# Designing a minibinder against a Nitrospira DUF2489 domain-containing protein

Target sequence: MSLPDIIKARKLAELRTVATAMIEDRMHLVEGTRKINRLRFEIDEPGHEVFNAIIAFEDDTEAFPIGKLRAEYEPNHLKRLDDKMNKLIDDCKPDILAACQEILRTFPKGGEV

Starting binder: RRLNDAYANLFRYFVRRLRRILKDNGGDAEEALEKLKRRVRKILPNDPEAAEEMERELDRIFEEARRRRRA

Predicted structure:
Amino acid sequence: MSLPDIIKARKLAELRTVATAMIEDRMHLVEGTRKINRLRFEIDEPGHEVFNAIIAFEDDTEAFPIGKLRAEYEPNHLKRLDDKMNKLIDDCKPDILAACQEILRTFPKGGEV
Amino acid sequence: RRLNDAYANLFRYFVRRLRRILKDNGGDAEEALEKLKRRVRKILPNDPEAAEEMERELDRIFEEARRRRRA
């Protein structure tokens, strides 16, 4: 197994971990979407159709602050952004979780014996 | 007309987005529809037939919602 193959296998494992965490409500949906949007490039499958809903949701949510960037926002403005973000999450969650299920079906845990 | 599961997820995503826009947006719904249709093509640049199919369904849903509001 070449070094590129080992790296790709690790990124596929990370992809499955993120998708599973989103399904199990252990990872914020916007956080997980951004991770999957990065990972699709790292596994060399950026155009795979299974990612299309993830790409759409990332595009709709790219302006919302998550993580430490949130500390740079005025509190009332941040609350208004959070209200918009949470409404969008509630509307789209079934479709994003369905996409996560399809990701797990498309990239199953490897066939190593 | 059934798309595969991955295209179906994208289609349902855009349908939900359209329906939210129609519910919340009283005056700018047509502009929002056109913006969604451009996003469909941006995401599916290599499958124009699927993109056109999705756009037609968004148009149908939009026209049905307009008819309902007038009734």

Every structure and binding change described here is a computational prediction, not a laboratory observation.

## Around the target's Asp60 and Asp95

Round 1. Are R12K and Y13H bad news for binding?

Result: Yes, predicted binding suffers badly against the starting design, which remains the current lead. Binder Tyr13 nestles among target Ala56, Phe57, Cys92, Asp95 and Ile96 and hydrogen-bonds to Asp60, while binder Arg12 only grazes the surface. The variant cannot be placed reliably, perhaps because histidine is too short for the tyrosine's site.

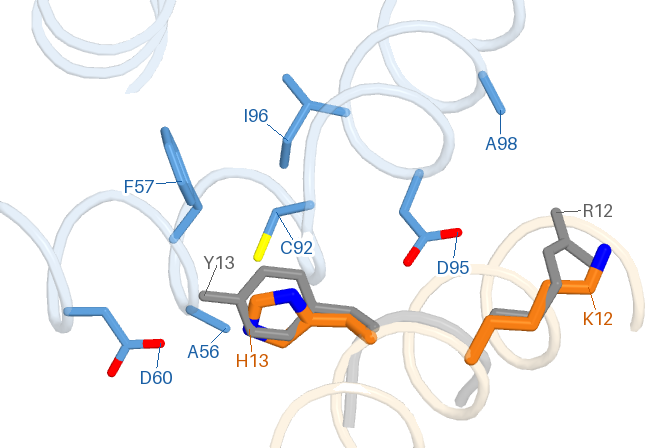
Y13H and R12K near target Phe57, Asp60 and Asp95, with old side chains gray, new ones orange and target residues blue. Each close-up shows one of several predicted models, with close polar atoms joined by dashes; a bond that most other predictions lack is treated as absent in the text.

Round 2. Would R39K with I61V give a better binder?

Result: No, an equivalent one is predicted, so neither is kept. Binder Lys39 preserves arginine's salt bridges to target Asp59 and Asp60, though not its hydrogen bond to the Ala56 backbone. Binder position 61 makes no lasting contact either way.

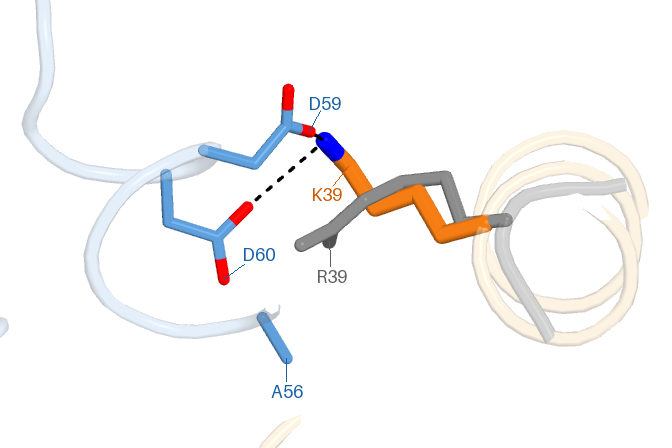
R39K beside target Ala56, Asp59 and Asp60.

Round 3. What is expected from R16H with L44N?

Result: Predicted binding is likely impaired. Binder Arg16 rests against target Pro94 and pairs with Asp95, while binder Leu44 skims target Asn52. The new arrangement is uncertain, but a mostly uncharged histidine would plausibly forfeit that salt bridge.

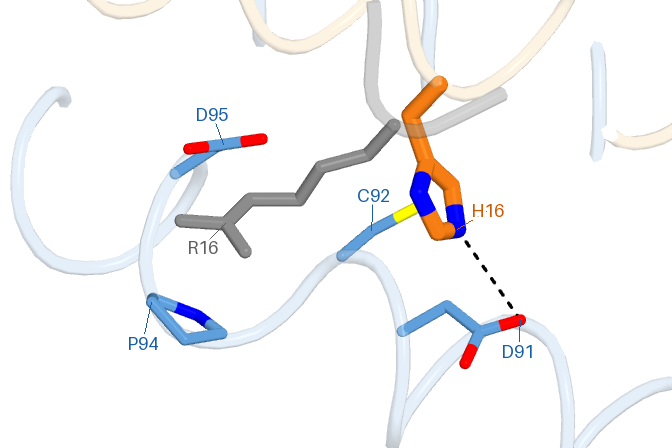
R16H near target Asp91, Pro94 and Asp95.

Round 4. Do R17K and K42R make a stronger or weaker candidate?

Result: Weaker, by prediction, with no dependable placement. Binder Arg17 pairs with target Asp60 and leans on Leu88; binder Lys42 hardly reaches target Asp59. Both mutations preserve charge, suggesting that side-chain shape also matters.

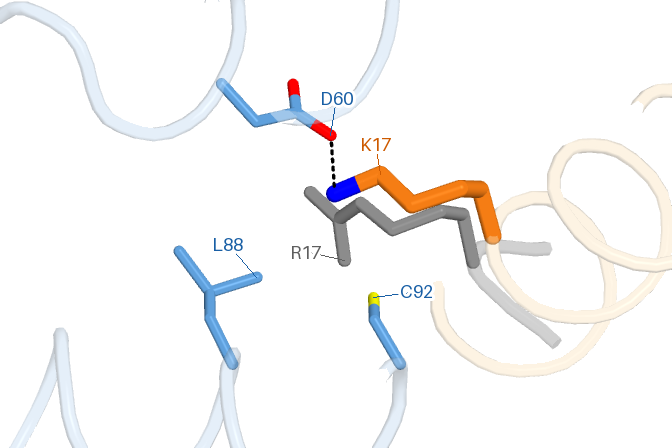
R17K near target Asp60, Leu88 and Cys92.

Round 5. Should Y7N with R39K bind worse than the current lead?

Result: No, it is predicted to bind better, and both mutations are carried forward. Binder Tyr7 lies against target Glu49, whereas the smaller Asn7 only brushes Glu49 and Asn52. Binder Lys39 retains the salt bridges and presses against target Asp60. Binder Lys42 now pairs with target Asp59, and binder Ile43 reaches target Ile55. Neither mutation is tested alone, so the gain belongs to the pair.

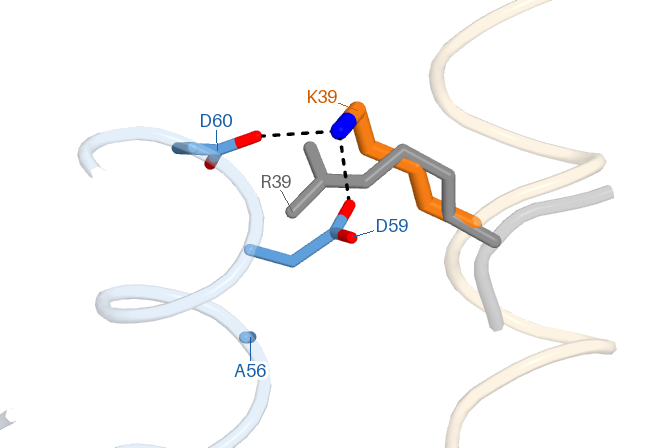
R39K with target Ala56, Asp59 and Asp60.

## The start of the binder's first helix

Round 6. Is weaker binding predicted for D5P with I21A?

Result: No, comparable binding is expected, and the lead stands. Binder Asp5 sits near the like-charged target Glu102 but pairs with Arg105. Proline still touches Glu102 while removing both repulsion and attraction, which may cancel. Binder position 21 has no lasting target contact.

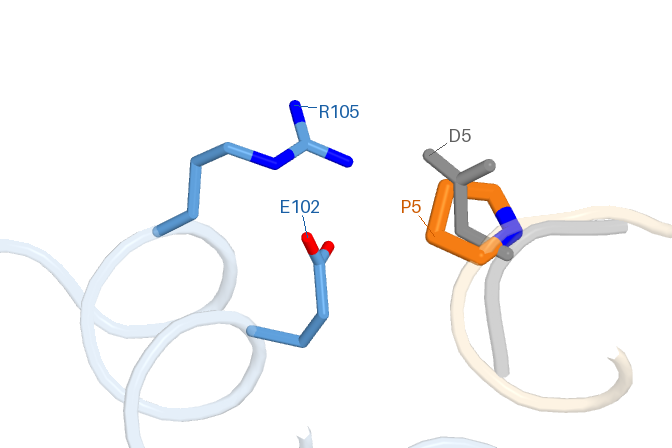
D5P beside target Glu102 and Arg105.

Round 7. Do D5P, V15A and I61V spell trouble?

Result: No, the prediction is neutral, and none is kept. Binder Pro5 only grazes target Glu102, and binder positions 15 and 61 stay out of steady contact. Binder Phe14 settles onto target Ala56, while binder Ile43 leaves target Ile55.

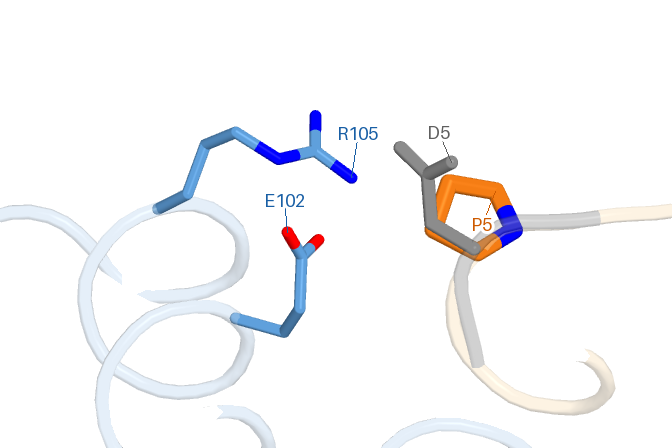
D5P near target Glu102 and Arg105.

Round 8. Would ordering D5N, A6G and L10E yield a better binder?

Result: No, a far worse one is predicted. Binder position 5 loses target Glu102 and Arg105, and position 6 loses Glu49. Binder Glu10 meets target Asn52 as leucine does, but its negative charge may suit this acidic face poorly.

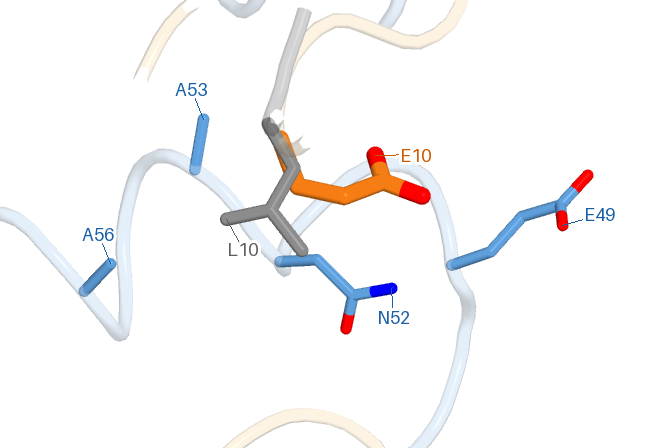
L10E among target Glu49, Asn52, Ala53 and Ala56.

Round 9. What is the expected outcome of N7S with L10Q?

Result: Binding is likely much impaired, and the modelled arrangement is unreliable. In the lead, binder Asn7 makes only glancing contacts, while Leu10 sits against target Asn52. Glutamine is uncharged, so losing a hydrophobic side chain may be costly even without repulsion.

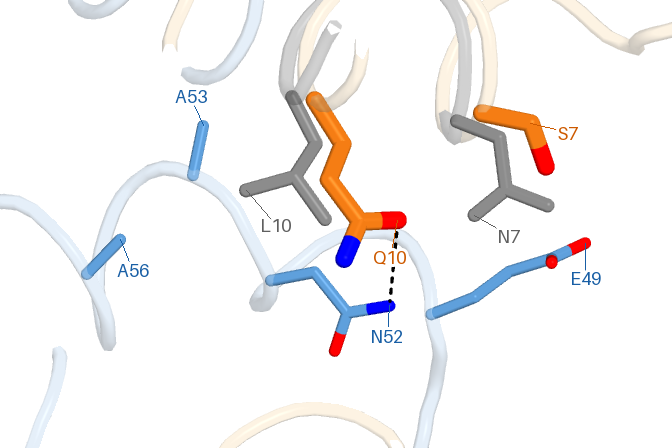
L10Q and N7S near target Glu49, Asn52 and Ala53.

## The central site and surrounding aspartates

Round 10. Is Y13F with K39M a stronger or weaker candidate?

Result: Far weaker, the prediction suggests, with no trustworthy placement. Phenylalanine lacks the hydroxyl that binder Tyr13 offers target Asp60, and methionine lacks the charge that binder Lys39 offers Asp59 and Asp60. Either loss could matter.

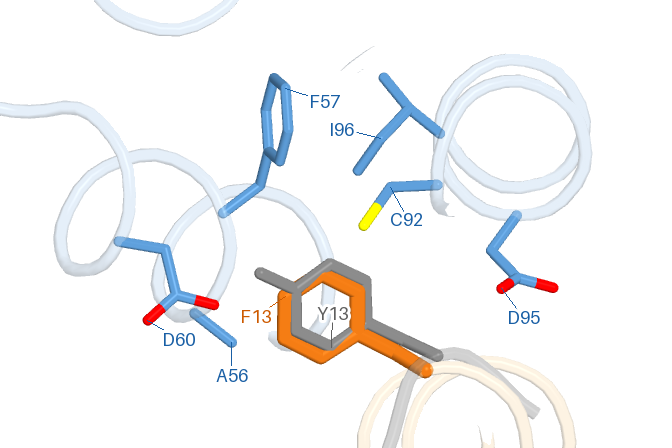
Y13F among target Phe57, Asp60, Cys92 and Ile96.

Round 11. Should R17N, R20Y and K42Y weaken predicted binding?

Result: Yes, computed binding is far worse. In the lead, binder Arg17, Arg20 and Lys42 pair with target Asp60, Asp91 and Asp59, respectively. The variant finds no convincing fit, plausibly because neutral side chains cannot replace those salt bridges.

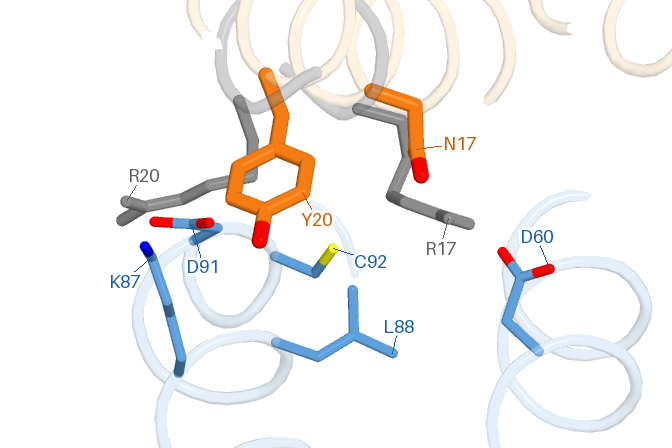
R17N and R20Y near target Asp60, Leu88 and Asp91.

Round 12. Would one expect N7S with K39A to bind less well?

Result: Yes, weaker binding is predicted. Binder Ser7 still brushes target Glu49, but the short, neutral Ala39 loses the bridges to target Asp59 and Asp60. A bridge from binder Arg12 to target Asp95 also disappears, so reduced charge pairing is a reasonable explanation.

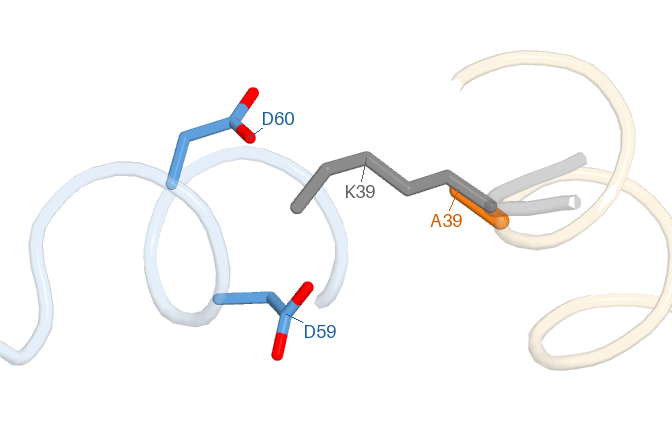
K39A beside target Asp59 and Asp60.

## Along the binder's first helix and its neighbours

Round 13. Are D5P and A6G bad news together?

Result: No, predicted binding rises, and both join the lead. Binder Pro5 touches target Glu102 without aspartate's repulsion, giving up the Arg105 bridge. Binder Gly6 trades alanine's contact with target Glu49 for light touches there and on Val50 and Asn52. Binder Asn4 now rests on target Glu49, and binder Asn7 hydrogen-bonds to target Asn52. Together, the mutations may let this end of the helix sit more snugly.

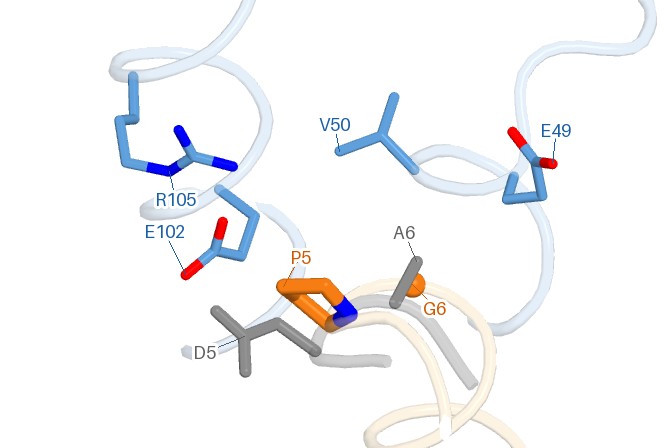
D5P and A6G near target Glu49, Val50, Glu102 and Arg105.

Round 14. Would R12N with F14Y deliver a better binder?

Result: Yes, a better one is predicted, and both are adopted. Binder Asn12, like arginine, only skims target Asp95. Binder Tyr14 lies against target Ala56, which phenylalanine scarcely reaches. Closer aromatic contact may help, though the two effects cannot be separated.

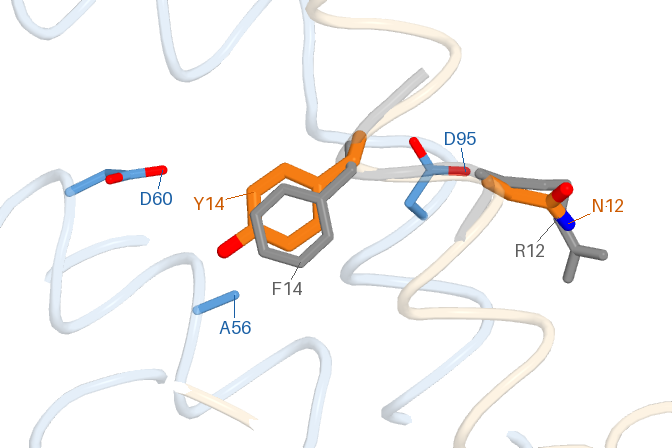
F14Y and R12N near target Ala56, Asp60 and Asp95.

Round 15. How should L10K with L44I compare with the current lead?

Result: Binding is predicted to be severely impaired, with no reliable arrangement. Binder Leu10 rests on target Asn52, which binder Leu44 only grazes. Tucking a charged lysine into the leucine's place may be costly.

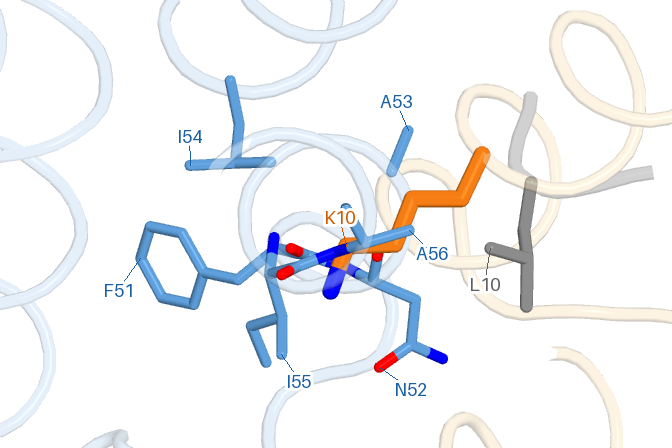
L10K, laid onto the earlier design's pose, near target Asn52, Ala53 and Ala56.

Round 16. Do L10V, K42Y and I43W strengthen or weaken the candidate?

Result: They weaken it greatly, by prediction. Binder Val10 keeps target Asn52 and adds Ala53, but binder Tyr42 loses the bridge to target Asp59. The bulky binder Trp43 retains target Asn52 and Ile55 while losing Ala56. Lost charge and poorer fit may both contribute.

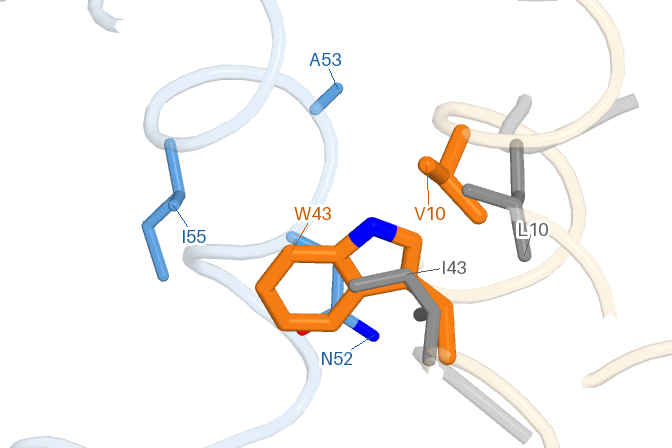
I43W and L10V near target Asn52, Ala53 and Ile55, with the old binder laid onto the new pose.

Round 17. Should the L10Y, Y14A and L44F variant bind worse?

Result: Yes, it is modelled as far worse. Binder Tyr10 spreads from target Asn52 onto Ala53 and Ala56, while binder positions 14 and 43 lose Ala56. Binder Lys42 loses its salt bridge, Phe44 stays peripheral, and Asn9 gains a hydrogen bond to the backbone of target Ala98. The larger ring at position 10 may displace useful neighbours.

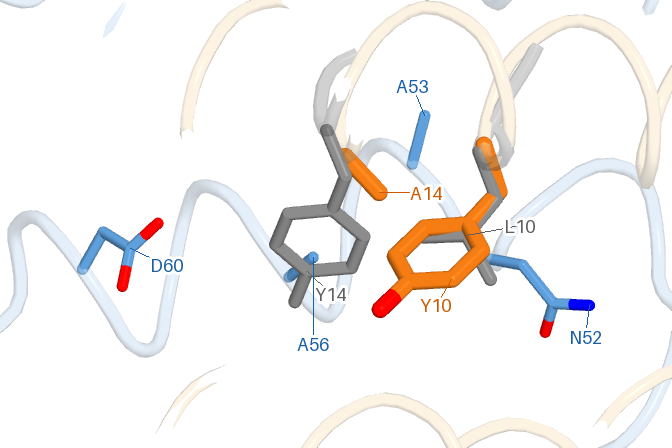
L10Y and Y14A near target Asn52, Ala53, Ala56 and Asp60.

Round 18. Would one anticipate poorer predicted binding from N12T with Y13K?

Result: Yes, far poorer binding is expected, and the variant's placement is uncertain. Binder Asn12 has little contact to lose, but a flexible, charged lysine probably cannot reproduce the broad fit of Tyr13 against target Phe57, Cys92 and Ile96.

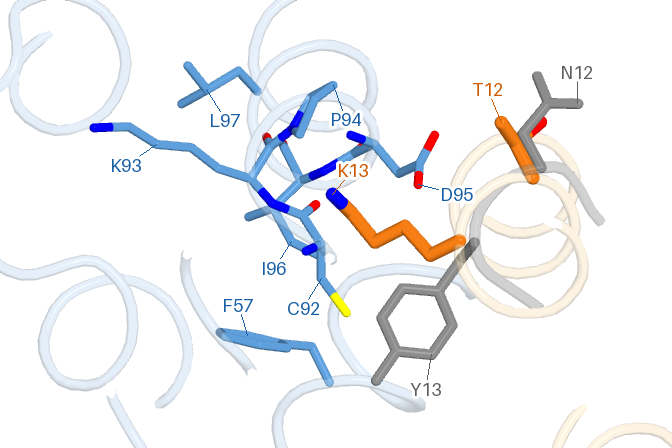
Y13K and N12T, laid onto the earlier design's pose, near target Phe57, Cys92, Asp95 and Ile96.

Round 19. Do L3F, N4S and R69A hurt binding?

Result: No, predicted binding improves, and all three are kept. Binder Ser4 preserves asparagine's hydrogen bond to target Glu49 but no longer lies against it. Binder positions 3 and 69 make no lasting contact before or after. The contacts do not explain this gain.

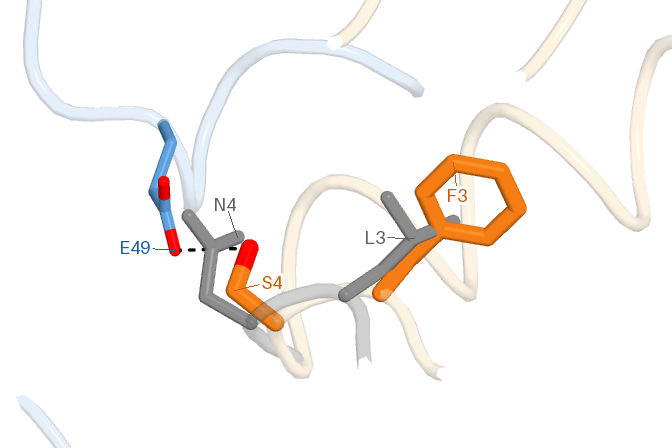
N4S and L3F with target Glu49.

## What this target wants from a binder

The best design comes from round 19 and is predicted to bind far better than the start. It carries L3F, N4S, D5P, A6G, Y7N, R12N, F14Y, R39K and R69A.

Final binder: RRFSPGNANLFNYYVRRLRRILKDNGGDAEEALEKLKRKVRKILPNDPEAAEEMERELDRIFEEARRRARA

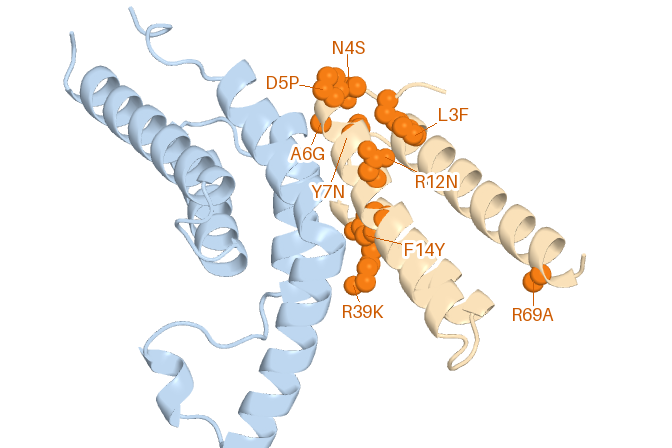
The final complex, with the target pale blue, the binder pale orange and side chains that differ from the start as orange spheres.

Because mutations always come in groups, preferences at single positions are inferences. At the centre, the predictions favor binder Tyr13, whose ring fits between two target helices and whose hydroxyl reaches target Asp60. Binder Leu10, Tyr14 and Ile43 supply largely nonpolar cover for target Asn52, Ile55 and Ala56.

Around this core, they favor positive side chains: binder Arg16, Arg17 and Arg20 facing target Asp95, Asp60 and Asp91, and binder Lys39 and Lys42 facing target Asp60 and Asp59. Arginine also serves at position 39. Near target Glu49, Asn52 and Glu102, they favor the compact, neutral binder stretch of Ser4, Pro5, Gly6 and Asn7.

The predictions argue against replacing binder Tyr13, even with phenylalanine, or exchanging Leu10 for charged, polar, smaller or aromatic residues. They also disfavor variants that neutralize the basic side chains paired with the target's aspartates in the final design.